Researcher: The target is a DUF6705 family protein from an unclassified Chryseobacterium, possibly just one domain of it: MKKVLLIMIIALSNLYHAQTQIASIEFVAKCVVDKSYCLEDYNYVKDVNHLLDKYTGTWKGTLNGKNYEFSFVKKEKFESEYSNIKWDMLIGRVRITNQSGVVEYDDFNKSDNDANWGTNFQGDLKTYLMTFSGNKVGCNDTGYLYLSEPSPSNKMKIDFYQIADIVSKDCSNFQTTIPVNKIIYLTKQ

The starting design is a 64-residue minibinder: MKRLLAMLRRGRARGETLAEVIKNFTPEDWEIYKKFRKWLMFHGLPLTLENHINFLEFKERKRQ

Backbone model:
């Protein structure tokens, strides 16, 4: 009797380890702000309440004479080669065209793994952060895109916040791919 | 990948910073560096030589 119960307990334990353990995007956002909320026993971060859906689509705007086209696609259960956890997240891409109609930057053809990844909401669940690195090697072209909550009229603000990176050459004439701390006002297409 | 990991480990043993080690990066090493930066940003980790080594070791374990 005791050996049969022990075998059953071991078998049930193995079943629980095989099951998907879900954390919400909201719960993970709290973990970023306050480590006391961090769960360690989940393998899928899910957009349970569809917080990402309003950010999706194609968004266009202009800043300093340049045209910006952003694409945000929601990916469910995204598996990167750099994480053992599945994520619901946005994958972002941008095309930048100057006043003469010349495309200056375009990452639309990058794979999902090489494109720009959503990382987290801020604690208020209204601003969504995404990675961005331009193609400029050796100068600091790395940071976060801050996607402000879209308005009911399909307007969104996006802002690039540069973070520390290694500089390995003369960058005195370098300009970031997306202007640092300048709001781009976007309209959904 | 193993060549880059060995180079980073040698840099650590010599007390070098990541800024010093990257002077020998090939174009392929810079592509891997971009992925490393994204990994740091996604996990909220600091930009250090040790974390670059940790990143490559994570990738090696995941491939097994």

Where do they meet?

Modeller: The binder's third helix lies across target strands bearing Trp87, Met89, Thr131 and Tyr144. Its fourth helix meets the target loop around Tyr82, and its second meets the loop carrying Asp165 and Ile166. All structures and binding effects here are computational predictions, with no experimental measurements behind them.

Researcher: What do Tyr33Ser and Phe42Ser do in the binder's third helix?

Modeller: This variant comes out far behind in the prediction. Tyr33 hydrogen-bonds to target Asp165 and rests on Ile166, while Phe42 nestles against target Trp87, Met89 and Trp117. Serine probably cannot fill either space, but no reliable pose emerges, and the two effects are inseparable.

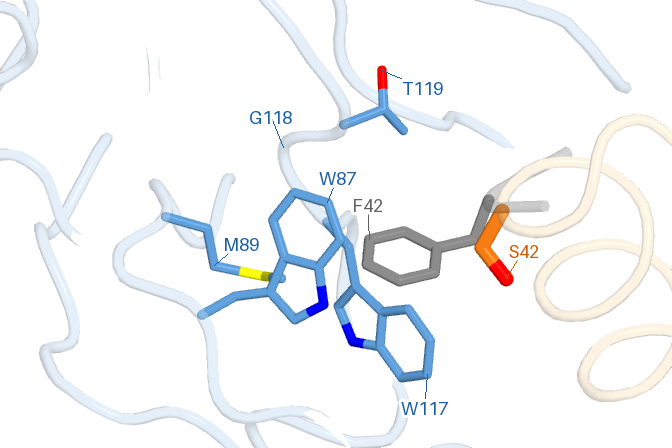
Phe42Ser beside target Trp87, Met89 and Trp117, with the old side chain gray, the new one orange and target residues blue. In every panel, a dashed line is a polar contact in that particular model; the description keeps to bonds found in a majority of the models.

Researcher: And Lys35Asn and Trp39Phe, with Phe55Ser in the fourth helix?

Modeller: That ranks worse than the start. All three original side chains touch target Tyr82, and Lys35 forms salt bridges with target Glu81 and Asp114. Losing charge and aromatic surface could matter, though the new pose is too uncertain to tell.

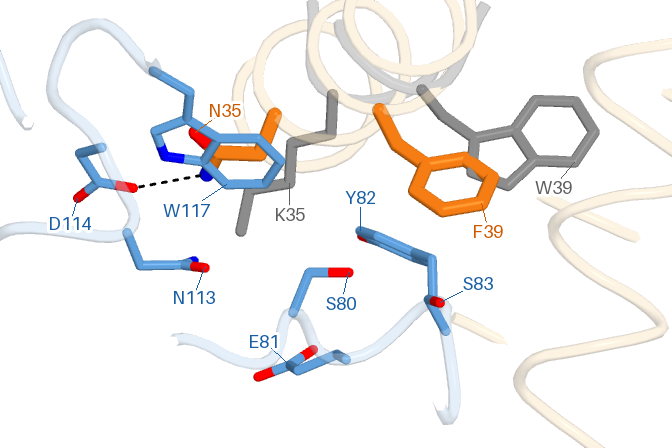
Lys35Asn and Trp39Phe near target Glu81, Tyr82 and Asp114.

Researcher: What about His43Ile, at the end of the third helix?

Modeller: The ranking hardly moves. Histidine only grazes target Tyr82 and isoleucine makes no consistent contact, so little seems at stake.

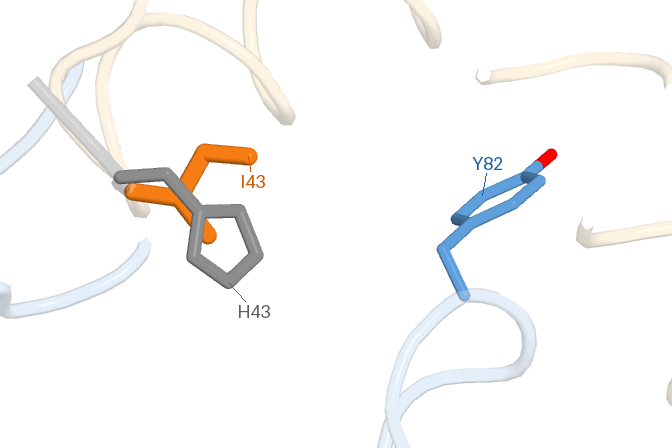
His43Ile beside target Tyr82.

Researcher: Lys62Pro, near the binder's C-terminus?

Modeller: Predicted affinity is about unchanged. Lysine hydrogen-bonds to the backbone of target Ser80 and Ser83 and lies against Glu81. Proline gives this up, suggesting those contacts are dispensable. The start remains the incumbent.

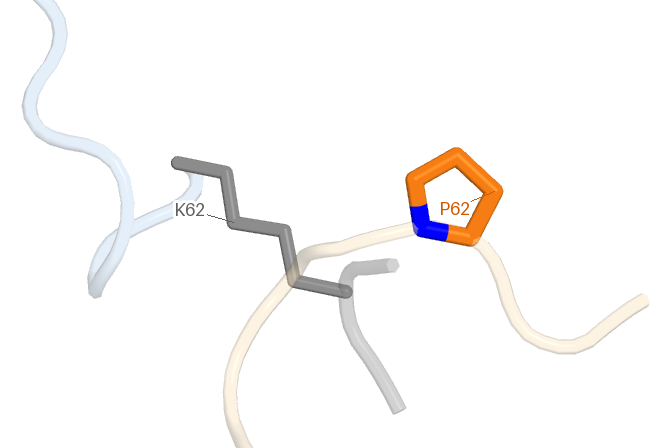
Lys62Pro, with the old binder overlaid on the new pose and no target residue close enough to draw.

Researcher: How about Ile22Ala in the second helix, with Trp39His?

Modeller: The modelled interface improves, making this the incumbent. Both smaller residues keep their target partners, Ile166 for Ala22 and Tyr82 for His39. Binder Lys59 gains a hydrogen bond to Tyr82, and Lys62 a salt bridge to target Glu79, while some packing is lost elsewhere. Less bulk may let the helices settle differently, but neither substitution is isolated.

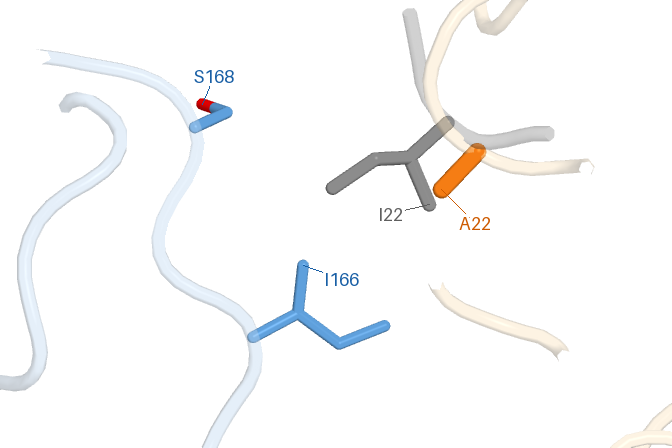
Ile22Ala near target Ile166 and Ser168.

Researcher: Then Trp30Phe and Met41Phe in the third helix, plus Lys62Arg?

Modeller: These are expected to reduce affinity sharply. Met41 lies along target Thr131, Thr142, Gly143, Tyr144 and Ile163, with a backbone hydrogen bond to Tyr144. Phenylalanine keeps only Thr131 and Ile163, perhaps because a rigid ring cannot follow that surface. However, position 30 also moves from target Ile166 and Ser168 to Val137 and Gly138, and Arg62 loses lysine's polar contacts.

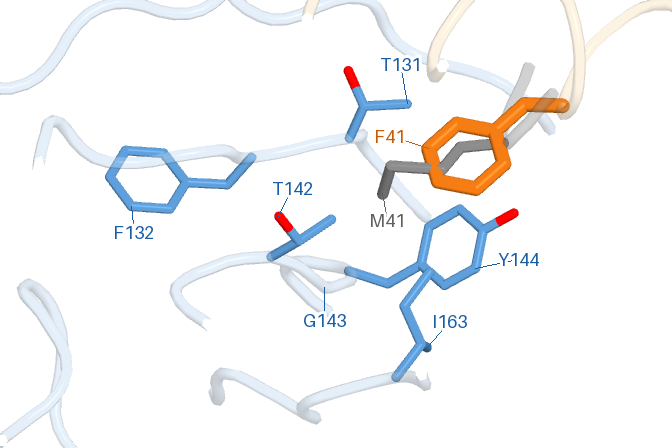
Met41Phe among target Thr131, Thr142, Tyr144 and Ile163.

Researcher: Leu18Glu in the second helix, and Leu47Val in the loop after the third?

Modeller: They rank level with the incumbent and are not kept. Glu18 still leans on target Ile166, and Val47, like leucine, merely brushes that loop. The pose shifts, with binder Lys35 trading target Asp114 for Glu81, apparently an even exchange.

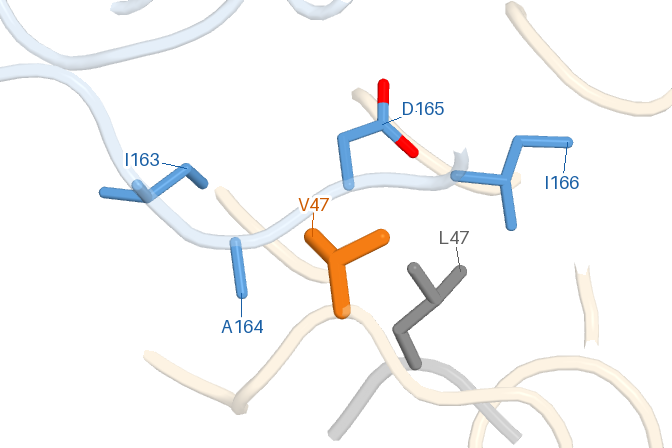
Leu47Val beside target Ile163 through Ile166.

Researcher: What does Lys38Tyr do, midway along the third helix?

Modeller: It comes out neither ahead nor behind in the prediction. Lysine hydrogen-bonds to the backbone of target Asn113, Asp114 and Ala115. Tyrosine bonds instead to Asn116 and the Ser133 backbone, still resting on Trp117 and Thr131. One long, polar-tipped side chain seemingly substitutes for another. Lysine stays.

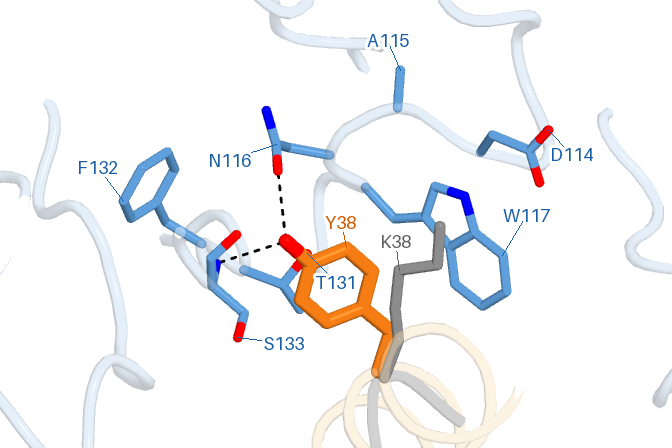
Lys38Tyr near target Asn116, Trp117, Thr131 and Ser133.

Researcher: And Phe55Tyr in the fourth helix?

Modeller: It is expected to enhance affinity and becomes the incumbent. Tyrosine actually touches target Tyr82 less than phenylalanine does, but the pose shifts. Binder His39 reaches target Trp117, Lys35 swaps Asp114 for Glu81, and Arg37 bonds to Thr142 instead of the Ala164 backbone. The hydroxyl may act indirectly, although similar swaps bring no gain in the Leu18Glu and Leu47Val variant.

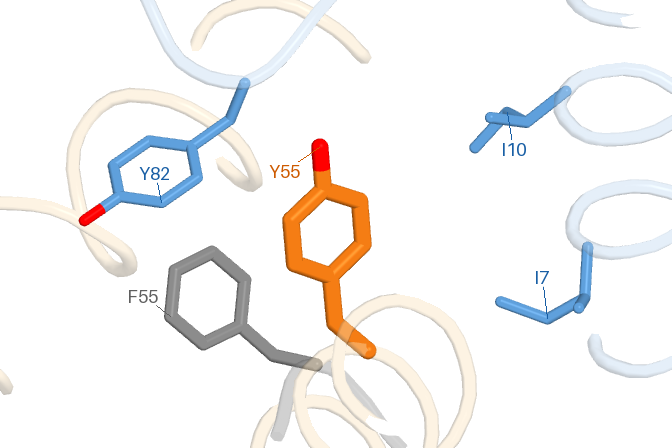
Phe55Tyr with target Ile7, Ile10 and Tyr82, the old binder overlaid on the new pose.

Researcher: Phe25Trp, in the loop before the third helix?

Modeller: The modelled interface deteriorates. The larger ring turns a glancing contact with target Ile166 into full packing, but binder Ala22 loses Ile166, and the Lys35 and Arg37 links to target Glu81 and Thr142 disappear. Binder Lys34 also nears the like-charged target Lys110. The bulk plausibly displaces its neighbours.

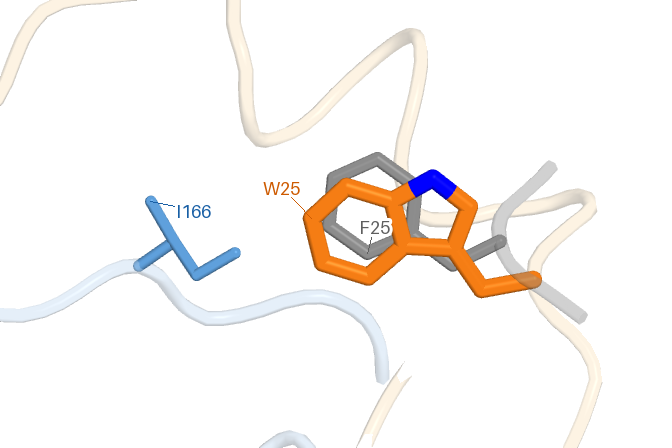
Phe25Trp beside target Ile166.

Researcher: What about Tyr33Leu, loop substitution Gly44Ala, and Arg63His at the C-terminal end?

Modeller: Together they rank far worse. Leu33 loses both the hydrogen bond to target Asp165 and the packing on Ile166. Position 44 still skims target Tyr144, and His63 only begins to brush Glu81 and Tyr82. Losing tyrosine's reach and hydroxyl is the likeliest cause, though unproven.

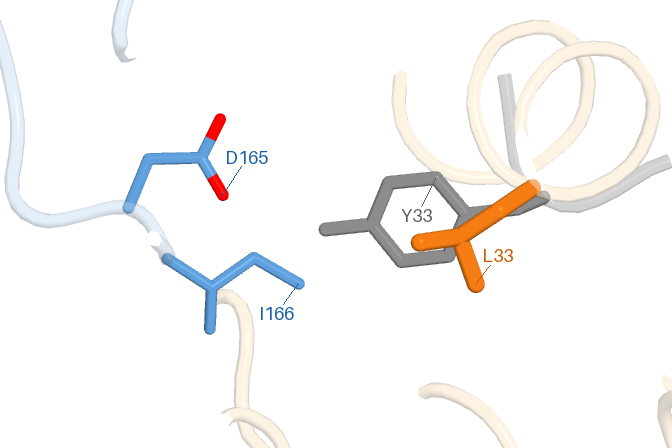
Tyr33Leu near target Asp165 and Ile166.

Researcher: Arg63Glu alone?

Modeller: Predicted affinity holds steady, and the incumbent stands. Arginine has no lasting contact here and glutamate just skims target Tyr82, which may explain why reversing the charge matters little.

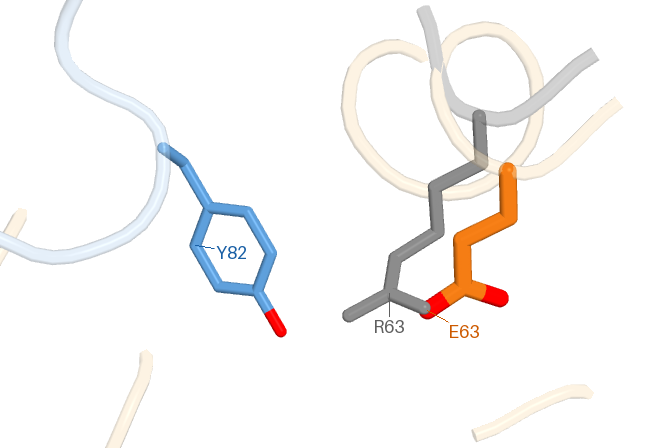
Arg63Glu near target Tyr82.

Researcher: Ala13Glu in the first helix, with Leu56Met and Lys59Val in the fourth?

Modeller: This variant comes out ahead in the prediction and takes over as incumbent. Positions 13 and 56 stay clear of the target. Val59 keeps lysine's packing on target Tyr82 but drops its hydrogen bond to that residue's backbone. Binder Tyr55 now makes such a bond, and Arg63 settles against Tyr82. A compact valine may make room, but the credit belongs to the set.

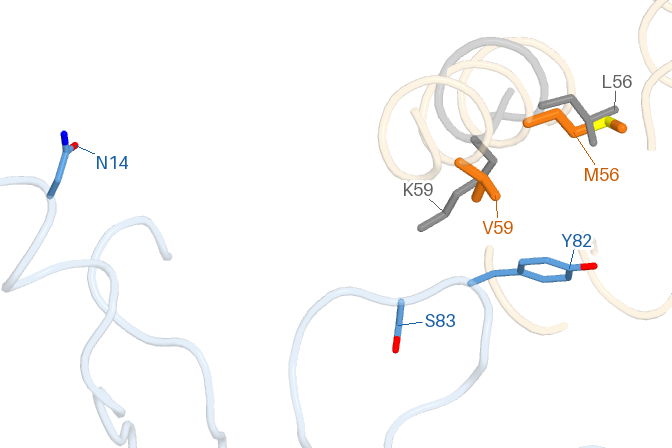
Lys59Val and Leu56Met with target Asn14, Tyr82 and Ser83.

Researcher: Pro27Glu, at the start of the third helix, with Arg63Asn?

Modeller: The ranking is much the same, so neither is kept. Position 27 stays off the target. Asn63 loses arginine's salt bridge to target Glu81 and its contact with Tyr82, suggesting that these add little.

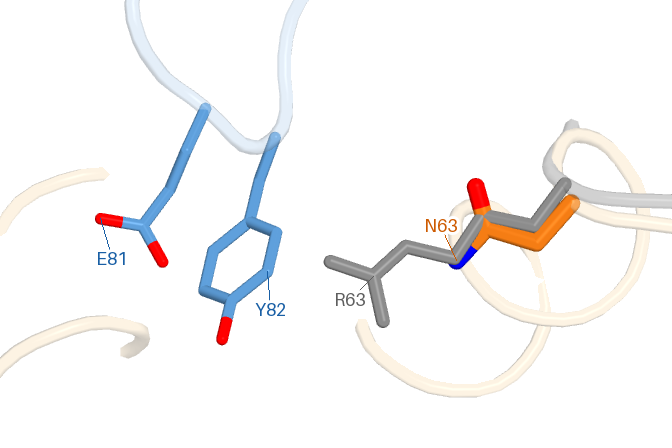
Arg63Asn near target Glu81 and Tyr82.

Researcher: And Pro27Glu with Lys23Glu and Asn24Ser in the second helix?

Modeller: That combination is expected to reduce affinity. None of these positions holds a target contact before or after, yet binder His39 and Tyr55 lose hydrogen bonds to target Ser80 and Tyr82. Local contacts do not explain why.

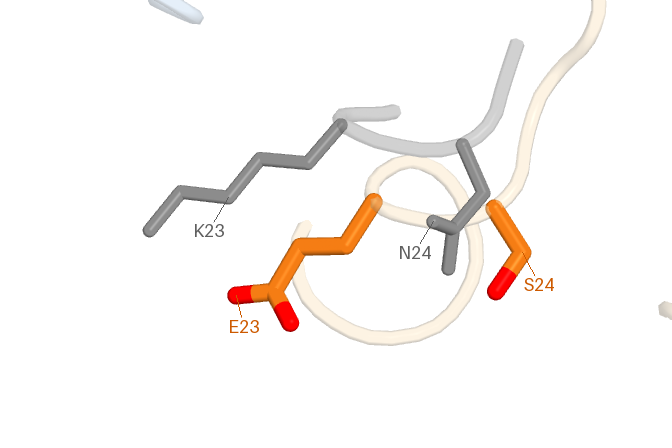
Lys23Glu and Asn24Ser, with no target residue close enough to draw.

Researcher: Glu50Gln, early in the fourth helix?

Modeller: It ranks worse. Neither side chain engages the target. Binder His39 loses target Ser80 and Phe36 leaves Tyr82, while other contacts form around Asp165. Any effect of removing the charge is presumably indirect.

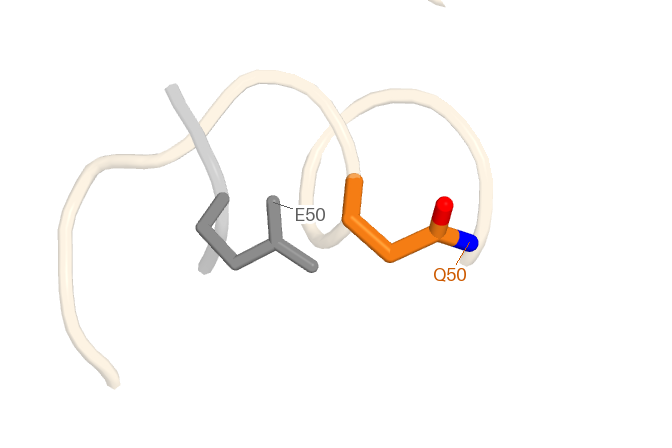
Glu50Gln, with no target residue near enough to show.

Researcher: Which design is best overall?

Modeller: The incumbent carrying Ala13Glu, Ile22Ala, Trp39His, Phe55Tyr, Leu56Met and Lys59Val. It ranks far better than the start, with a confidently predicted interface: MKRLLAMLRRGRERGETLAEVAKNFTPEDWEIYKKFRKHLMFHGLPLTLENHINYMEFVERKRQ

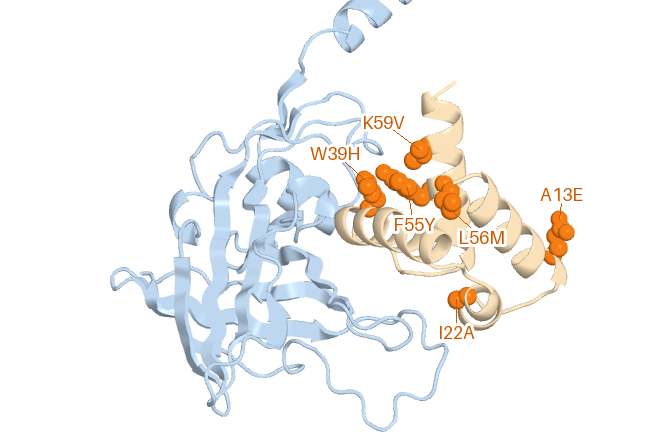
The final complex, with the target pale blue, the binder pale orange and side chains differing from the start as orange spheres.

Researcher: So what does this target want from a binder?

Modeller: The predictions favor a third helix with Tyr33 reaching target Asp165 and Ile166, flexible Met41 along the Tyr144 strand, and aromatic Phe42 against Trp87, Met89 and Trp117. Every variant replacing one of these falls far behind, though always alongside other substitutions. Binder Arg37, never varied, pairs with target Asp165, and position 38 accepts lysine or tyrosine.

Around target Tyr82, the favored binder combination is His39, Tyr55 and Val59, offering packing and hydrogen bonds, while positions 43, 62 and 63 appear tolerant. Near target Ile166, alanine suffices at binder position 22. The predictions argue against tryptophan at 25, glutamine at 50, and stripping charge and aromatic bulk together from 35, 39 and 55. Even binder residues that never touch the target cannot be assumed free to change.